A tryptophan sits in a loop on the methionine sulfoxide reductase MsrB, within the surface that this antibody Fv is modelled to cover.

MsrB sequence: MSSDDLKRRLDPIQYAVTQEAATEPPFSGRYWNHVEPGKYRCVCCGVTLFDSSAKFDAGCGWPSYWEPVDAFCVERRTDTSHGMVRVEVRCHQCLAHLGHVFDDGPLPTGERYCINSAALDFNPDPS

Starting Fv: VH: QVQLVQSGAEVKKPGASVKVSCKGSGYTSTLALIHWVRQAPGQRLEWIGEIIIEIAQPYYNQKFKGRVTLTVDISASTAYMELSSLRSEDTAVYYCARIEWLGPGGNLEEVWGQGTLVTVSS VL: DVVMTQSPLSLPVTPGEPASISCRSSQSLGSSGGGALLNWYLQKPGQSPQLLIYGVSNRYSGVPDRFSGSGSGTDFTLKISRVEAEDVGVYYCMQYQFGSATFGQGTKVEIK

Predicted structure:
């Protein structure tokens, strides 16, 4: 998917988040308090990244997950920006920026994927 | 390091308009917000509205809707607040503040301008 | 609009003693588990407001640990464990939960 195709298809916030690693304000996105059963897909390439069963309320204003649907659907890399050492999470398929992962999450993984809503597109499960 | 410098004090007559500038130095191209807040003499802080810098998307306090316009000139690293149909009760110090989140689950950065006194009198 | 109500509006303190400021919102902030966008500001005489606490309990960079915030739902508190002379000024709570911000009336803290 070319950069020009993404600019046409994505709104400005989605583009800034996924392509420029910007951060949406907390509590501003579609999914921080979203609780419906379903799948969260990469807004850029459509691959499934997270399932609602792994979503929890971290109280931080961004959607939070204790694991992705598959360890290989996301890419982790060290992020030393802003004088911090964090672990960036990107879509493995298209390298869209998603957010960060922390080791202060709940069981079973102890991990907290803190993800921009603007990087995700929700598909509800069939009823 | 981001610093915010506001335009100087203004004296206006009722019915006029005022445009206050808020110039950043070291502006980034991230999704930062500029909030505008005013404080009338002896009164509490009052939020006017916000604008997302990179997108120039404003959002207004309904009290001021129709009288306030928020804009951004990204190339000049400057945000503007224009208030029209001025009344004596619009006399206040007007502040801008830049707010940015450093990643989901990350820290907040917040910087305030020095304030601009706007006096509305006949 | 969400109305923010502070108590007390005036708080004379003796240096070294604790202080506590209450802020109540007209409607619940955040989700059942937290997530309230509730901030505390200090405005010292002649200065711009400065952020002390964001998201109920997070101290802003450089803010001394004698400042702490707590609360949920409609009731929020700022505590200063030991007031120092430099802490005088007007303290404001502010909510930013629903796409607009509102401030409390302010609490003037002064040395008695």
């Amino acid at each position: 998917m070319s950069s020009d195709d993404l600019k046409r298809r994505l709104d400005p916030i989605q583009y800034a988040v996924t392509q420029e690693a910007a951060t949406e304000p907390p509590f501003s996105g579609r999914y921080w308090n979203h609780v419906e059963p379903g799948k969260y897909r990469c807004v850029c390439c459509g691959v499934t990244l997270f399932d609602s069963s792994a979503k929890f309320d971290a109280g931080c204003g961004w959607p939070s997950y204790w694991e992705p649907v598959d360890a290989f659907c996301v890419e982790r890399r060290t992020d030393t920006s802003h004088g911090m050492v964090r672990v960036e999470v990107r879509c493995h398929q298209c390298l869209a920026h998603l957010g960060h992962v922390f080791d202060d999450g709940p069981l079973p993984t102890g991990e907290r994927y803190c993800i921009n809503s603007a990087a995700l597109d929700f598909n509800p499960d069939p009823s | 390091q981001v610093q915010l410098v506001q335009s100087g004090a203004e004296v206006k007559k009722p019915g006029a308009s005022v445009k206050v500038s808020c110039k950043g130095s070291g502006y980034t191209s991230t999704l930062a917000l500029i909030h505008w807040v005013r404080q009338a003499p002896g009164q509490r802080l009052e939020w006017i509205g916000e604008i997302i810098i990179e997108i120039a998307q404003p959002y207004y306090n309904q009290k001021f809707k129709g009288r306030v316009t928020l804009t951004v000139d990204i190339s000049a690293s400057t945000a503007y607040m224009e208030l029209s149909s001025l009344r004596s009760e619009d006399t206040a110090v007007y502040y801008c503040a830049r707010i940015e989140w450093l990643g989901p689950g990350g820290n907040l950065e917040e910087v305030w301008g020095q304030g601009t006194l706007v006096t509305v009198s006949s | 609009d969400v109305v923010m109500t502070q108590s007390p509006l005036s708080l004379p303190v003796t240096p070294g003693e604790p202080a506590s400021i209450s802020c109540r919102s007209s409607q619940s902030l955040g989700s059942s588990g937290g997530g309230a966008l509730l901030n505390w500001y200090l405005q010292k005489p002649g200065q711009s407001p400065q952020l002390l606490i964001y998201g109920v309990s997070n101290r802003y960079s450089g803010v001394p640990d004698r400042f702490s915030g707590s609360g949920s739902g409609t009731d929020f508190t700022l505590k200063i464990s030991r007031v120092e002379a430099e802490d005088v000024g007007v303290y404001y709570c502010m909510q930013y939960q629903f796409g607009s911000a509102t401030f409390g009336q302010g609490t003037k803290v002064e040395i008695k």

Every structure and change in binding described here comes from computer prediction, with nothing measured at the bench. Antibody residues are marked VH or VL and numbered sequentially along each chain; unmarked residues belong to MsrB. Each mutant is built on and compared with the template, the best design so far.

## VH L31F and I52R

VH Leu31 in CDR-H1 rests against Ile13, Ala16, Ala22 and Thr23, while VH Ile52 in CDR-H2 has no steady partner. What happens when they become phenylalanine and arginine?

Predicted affinity is lower. VH Phe31 keeps only Ala22, VH Arg52 grazes Ile13 and Pro25, and VL Ser31 picks up Trp32. The ring may fit the leucine's niche poorly, though either mutation could be responsible.

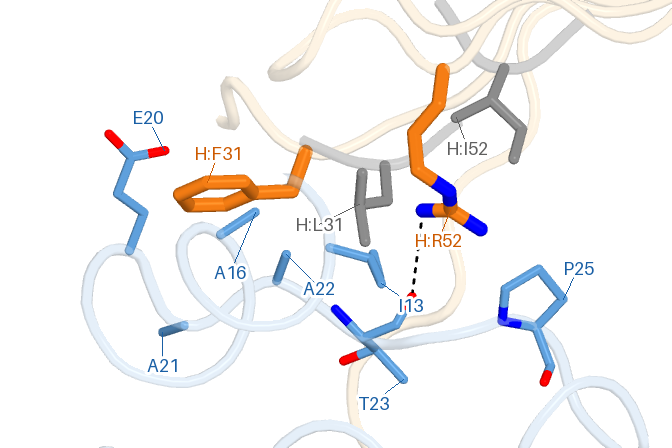
VH L31F and I52R near Ile13, Ala16, Ala22 and Pro25, with old side chains gray, new ones orange and target residues blue. Only one of the repeated predictions is pictured each time, with dashes for its possible hydrogen bonds; some don't hold up in repeat predictions, and the text doesn't count them.

## VH G103Y

VH Gly103 in CDR-H3 makes a backbone hydrogen bond to Thr23. How does a tyrosine fare here?

Computed binding goes down. The ring reaches Met84, Arg86, His100 and Phe102, but the Thr23 bond disappears. VH Leu102 also loses Met84 and its bond to Arg86, and VH Pro104 loses Ile115, suggesting that the bulky ring displaces the loop.

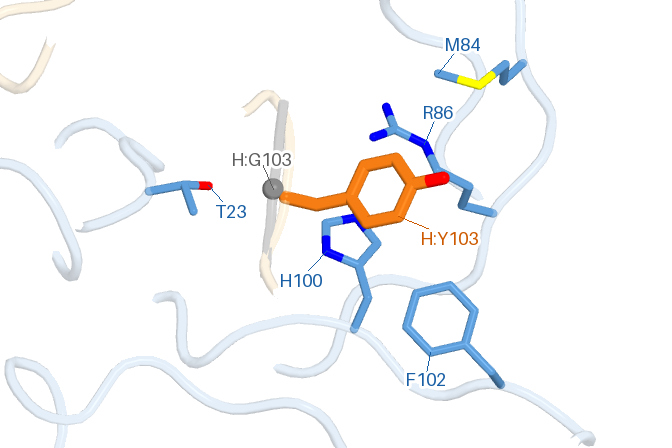
VH G103Y with Thr23, Met84, Arg86, His100 and Phe102.

## VH I55W

VH Ile55 in CDR-H2 leans on Ile13, a helix residue. What does tryptophan do in its place?

It is expected to hurt. VH Trp55 still touches only Ile13, so its extra bulk seems to buy nothing. Elsewhere, VH Asn107 gains Met84 and VH Glu54 no longer sits near the like-charged Glu20, neither of which explains the loss.

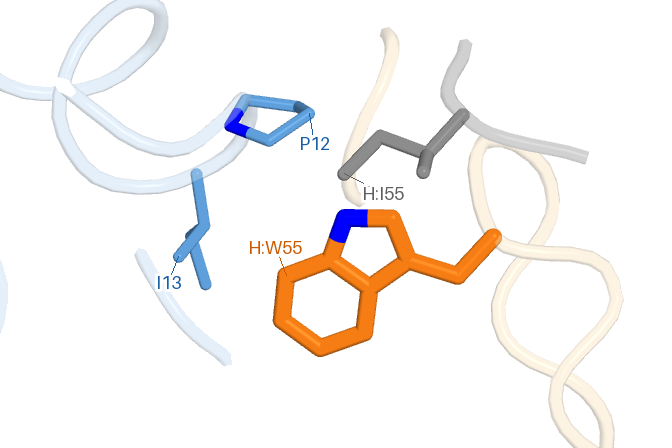
VH I55W beside Pro12 and Ile13.

## VH L31S

What if VH Leu31, nestled among Ile13, Ala16, Ala22 and Thr23, becomes serine?

The predicted loss is large, and the Fv can no longer be placed reliably on MsrB. A small polar side chain probably cannot cover this mostly nonpolar patch. Together with the phenylalanine mutant, this points to a preference for a medium-sized aliphatic residue.

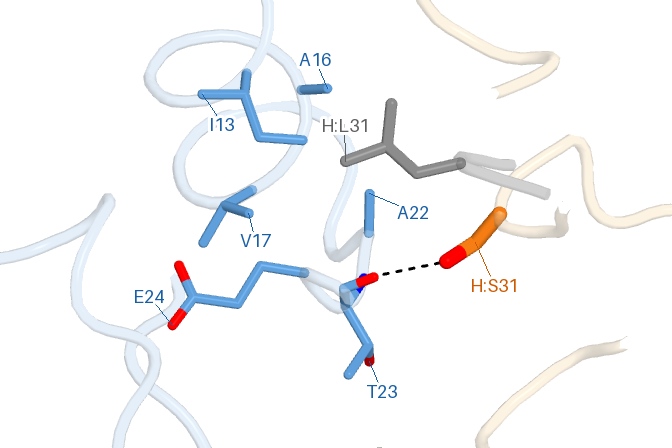
VH L31S with Ile13, Ala16, Ala22 and Thr23.

## VL Q97T

VL Gln97 in CDR-L3 makes no consistent contact with MsrB. Does a threonine there matter?

Predicted affinity is higher, and this mutant becomes the template. VL Thr97 has no steady partner either, but neighbouring VL Phe98 gains Pro25 and Ser28, so the mutation may reposition the loop. VH Asn107 also gains Met84 and VH Glu54 parts from Glu20, although both shifts accompany a predicted loss in VH I55W.

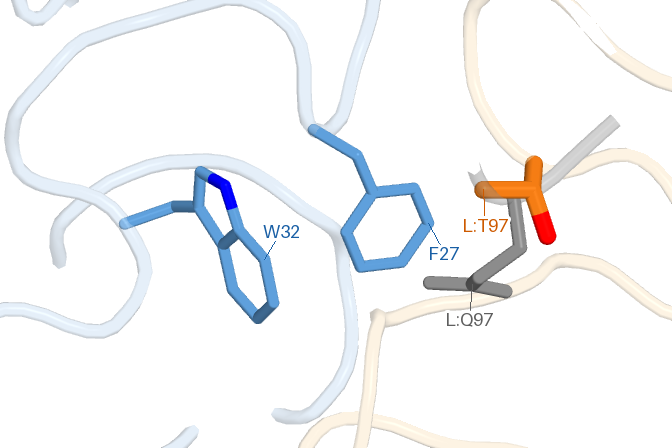
VL Q97T with Phe27 and Trp32.

## VH G103Q

VH Gly103 still bonds to Thr23 through its backbone. What follows from a glutamine?

Computed binding is about the same, so the template stays. VH Gln103 lies against Arg86, His100 and Phe102 but gives up the Thr23 bond; VL Leu37 gains Pro26, and VH Pro104 loses Asn116. These changes plausibly cancel.

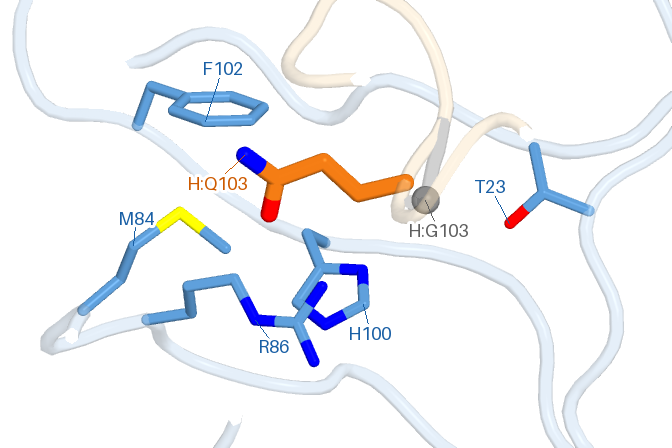
VH G103Q among Thr23, Arg86, His100 and Phe102.

## VL A36Y

VL Ala36 in CDR-L1 just brushes Phe27. What is the effect of tyrosine?

Predicted affinity hardly moves, and alanine stays. The tyrosine also only brushes Phe27, apparently without stacking on it. Meanwhile VL Ser31 loses a hydrogen bond to Asp57, and VH Glu54 is again close to Glu20.

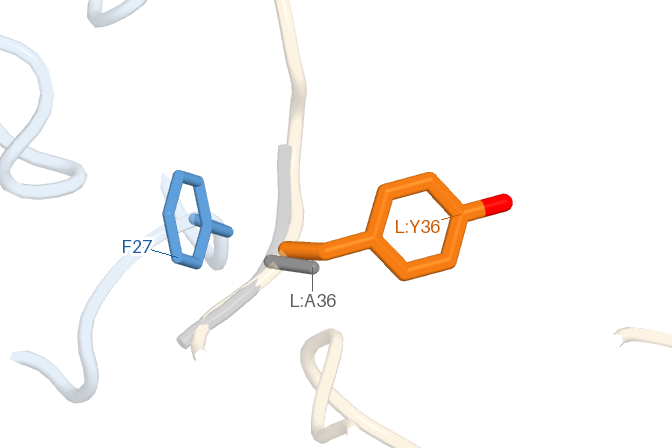
VL A36Y next to Phe27.

## VL S31N and F98P

VL Ser31 hydrogen-bonds to Asp57, and VL Phe98 covers Pro25, Phe27 and Ser28. How do asparagine and proline compare?

There is no clear predicted change, and neither is kept. VL Asn31 has no stable contact, while VL Pro98 retains Phe27 and Ser28 without Pro25. The Asp57 bond seems dispensable, at least in this pairing.

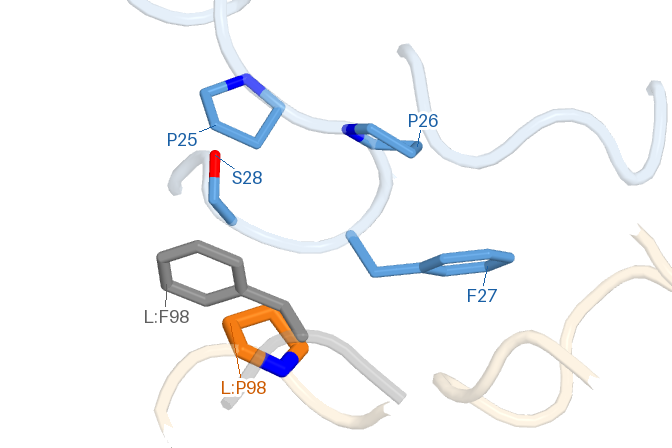
VL F98P along Pro25, Pro26, Phe27 and Ser28.

## VH W101G

VH Trp101 in CDR-H3 lies against Thr23, Pro25, Pro26 and the site's own tryptophan, Trp62. What does glycine do here?

Computed binding goes down sharply, leaving no trustworthy model of the complex. Proline rings stack well on aromatic faces, so removing the indole likely removes a central anchor, and glycine may loosen the loop too.

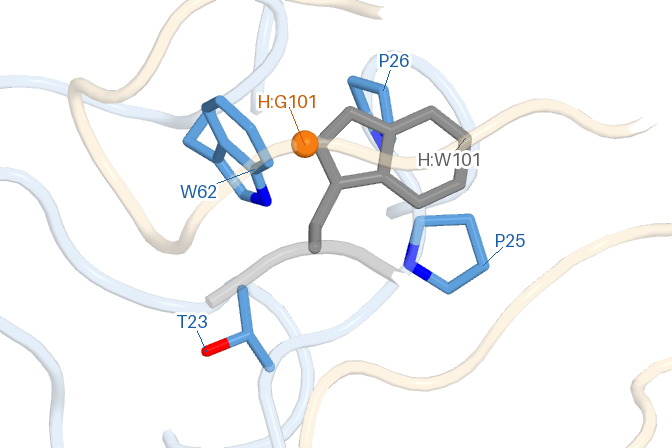
VH W101G with Thr23, Pro25, Pro26 and Trp62.

## VH G105R

VH Gly105 in CDR-H3 lightly touches Trp62, Phe102, Arg112 and Cys114. What happens with arginine?

Predicted affinity is far lower, and no dependable binding arrangement emerges. A long cationic side chain probably finds little room here and is repelled by Arg112.

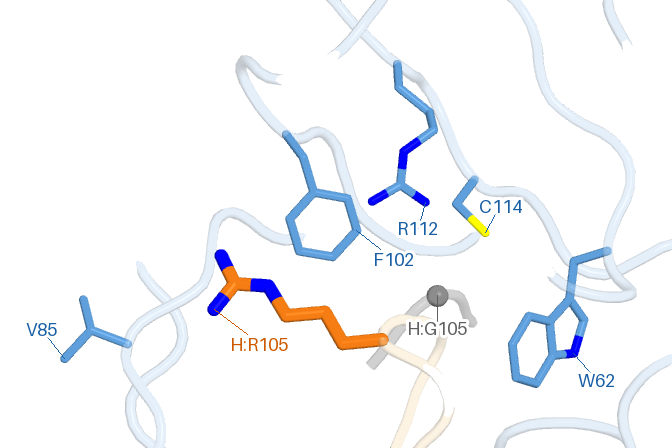
VH G105R near Trp62, Phe102, Arg112 and Cys114.

## VH G103D and VL F98Q

VH Gly103 bonds to Thr23, and VL Phe98 spans Pro25, Phe27 and Ser28. What comes of changing them to aspartate and glutamine?

The pair gives a predicted gain, and both enter the template. VH Asp103 keeps the backbone bond to Thr23, forms a salt bridge with Arg86 and touches His100. VL Gln98 holds only Ser28; elsewhere VL Leu37 gains Pro26 and VH Pro104 loses Asn116. The salt bridge is a plausible cause, but this mutant alone cannot separate the mutations.

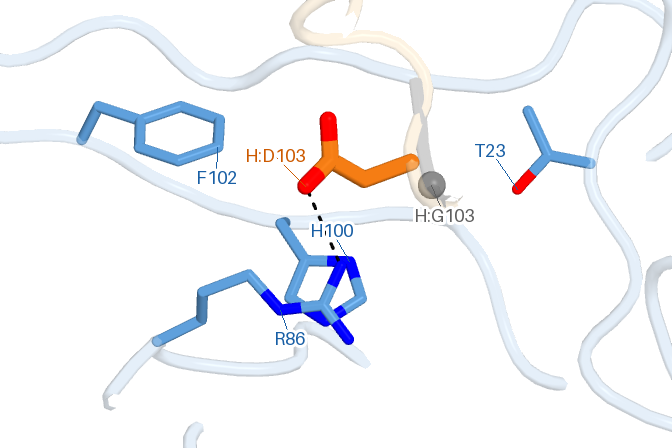
VH G103D with Thr23, Arg86, His100 and Phe102.

## VH L102Y and G105R

VH Leu102 contacts His82 and Met84 and bonds to Arg86 through its backbone, while VH Gly105 skims Trp62, Phe102, Arg112 and Cys114. How do tyrosine and arginine fare together?

They are expected to hurt badly. VH Tyr102 keeps His82 and Met84, but its backbone bond switches to Thr23. VH Arg105 meets Phe102 and sits close to Arg112, supporting the idea of charge repulsion. Since VH G105R alone gives a large predicted loss, the tyrosine's share is unclear.

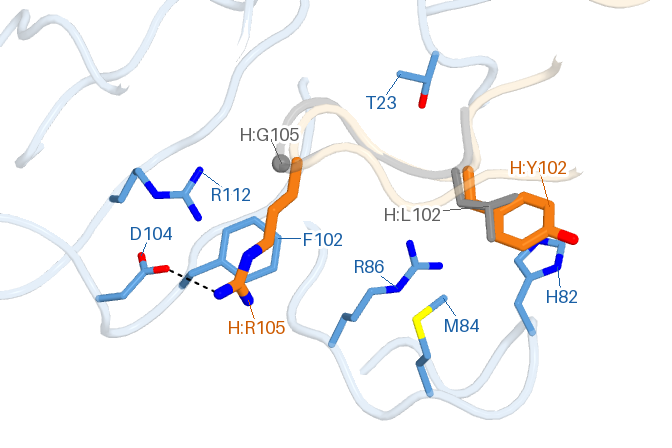
VH L102Y and G105R with Thr23, His82, Met84, Arg86, Phe102 and Arg112.

## VH I55M and G105L

VH Ile55 now touches Pro12 and Ile13, and VH Gly105 still skims the patch around Phe102. What do methionine and leucine bring?

Computed binding goes down. VH Met55 keeps only Ile13, VH Leu105 settles against Phe102, and VH Ile52 gains Pro25. The lost Pro12 contact, crowding at VH position 105, or both could account for it.

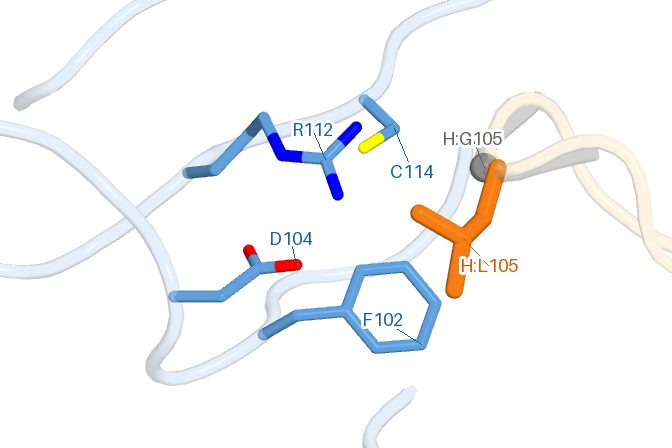
VH G105L near Phe102, Arg112 and Cys114.

## VH T30S

VH Thr30 in CDR-H1 makes glancing contact with Ala22. Does serine change anything?

Predicted affinity stays level, and threonine remains. VH Ser30 hydrogen-bonds to Glu20, but such a bond may do little more than replace one with water.

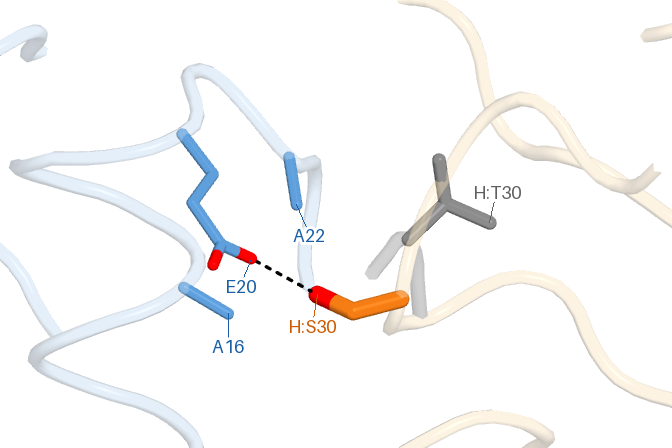
VH T30S with Ala16, Glu20 and Ala22.

## VL Q98F

VL Gln98 touches only Ser28. What happens when phenylalanine returns?

Computed binding goes up, making this mutant the template. VL Phe98 again covers Pro25, Phe27 and Ser28, whose proline and phenyl rings likely suit a nonpolar partner better than an amide. The design now differs from the earlier VL Q97T template only by VH G103D, so the aspartate itself is expected to help.

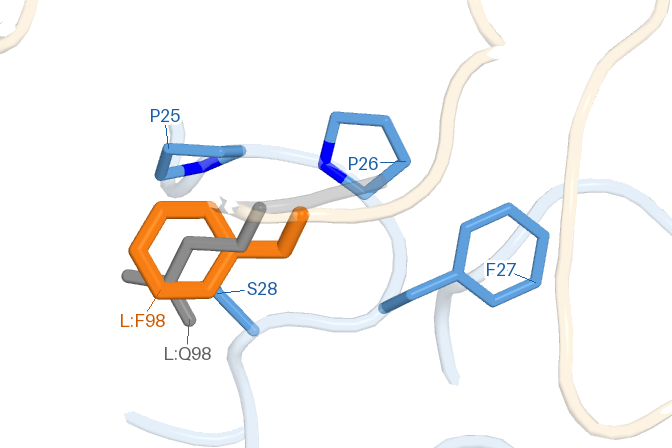
VL Q98F along Pro25, Pro26, Phe27 and Ser28.

## VL S31R

VL Ser31 in CDR-L1 hydrogen-bonds to Asp57. How does arginine compare?

Computed binding is essentially unchanged, and serine stays. VL Arg31 lies against Asp57 and forms a salt bridge, but the cost of desolvating and ordering a long side chain may offset the attraction.

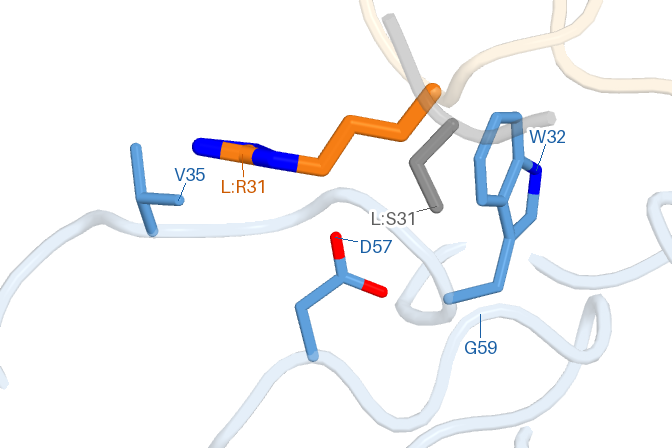
VL S31R with Trp32, Val35, Asp57 and Gly59.

## The best design and what MsrB favors

The best design carries VH G103D and VL Q97T, and its predicted affinity is far higher than that of the starting Fv.

Its sequence: VH: QVQLVQSGAEVKKPGASVKVSCKGSGYTSTLALIHWVRQAPGQRLEWIGEIIIEIAQPYYNQKFKGRVTLTVDISASTAYMELSSLRSEDTAVYYCARIEWLDPGGNLEEVWGQGTLVTVSS VL: DVVMTQSPLSLPVTPGEPASISCRSSQSLGSSGGGALLNWYLQKPGQSPQLLIYGVSNRYSGVPDRFSGSGSGTDFTLKISRVEAEDVGVYYCMQYTFGSATFGQGTKVEIK

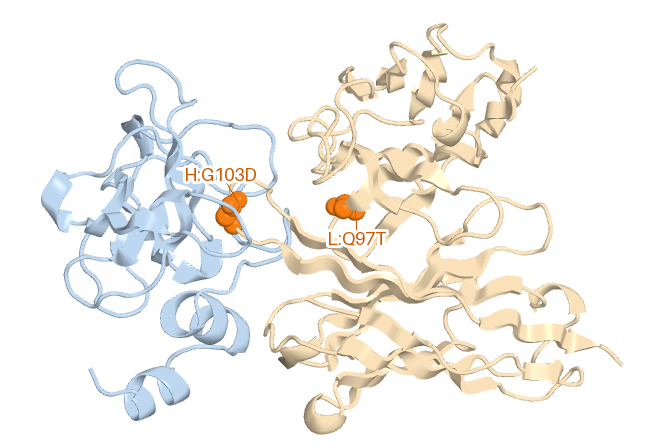
The whole complex, with MsrB pale blue, the Fv pale orange, and the VH G103D and VL Q97T side chains as orange spheres.

The predictions favor an interface centred on CDR-H3. VH Trp101 supplies a broad aromatic face for Pro25, Pro26 and Trp62, while VH Leu102 contacts His82 and Met84. VH Pro104, never varied here, sits against Trp62, Cys114 and Ile115. At VH position 103, a short acidic side chain does best, pairing with Arg86 while preserving the backbone bond to Thr23.

Around this core, they favor fitted nonpolar side chains: leucine at VH 31 and isoleucine at VH 55 against Ile13, and phenylalanine at VL 98 against Pro25 and Phe27. Threonine is preferred over glutamine at VL 97, apparently for an indirect effect. New polar contacts with Glu20 or Asp57 add little to computed binding.

The changes to avoid are shrinking VH Trp101 or VH Leu31, placing bulky aromatics at VH 55 or VH 103, and putting a positive charge beside Arg112 at VH 105, where glycine remains the best of the residues tried.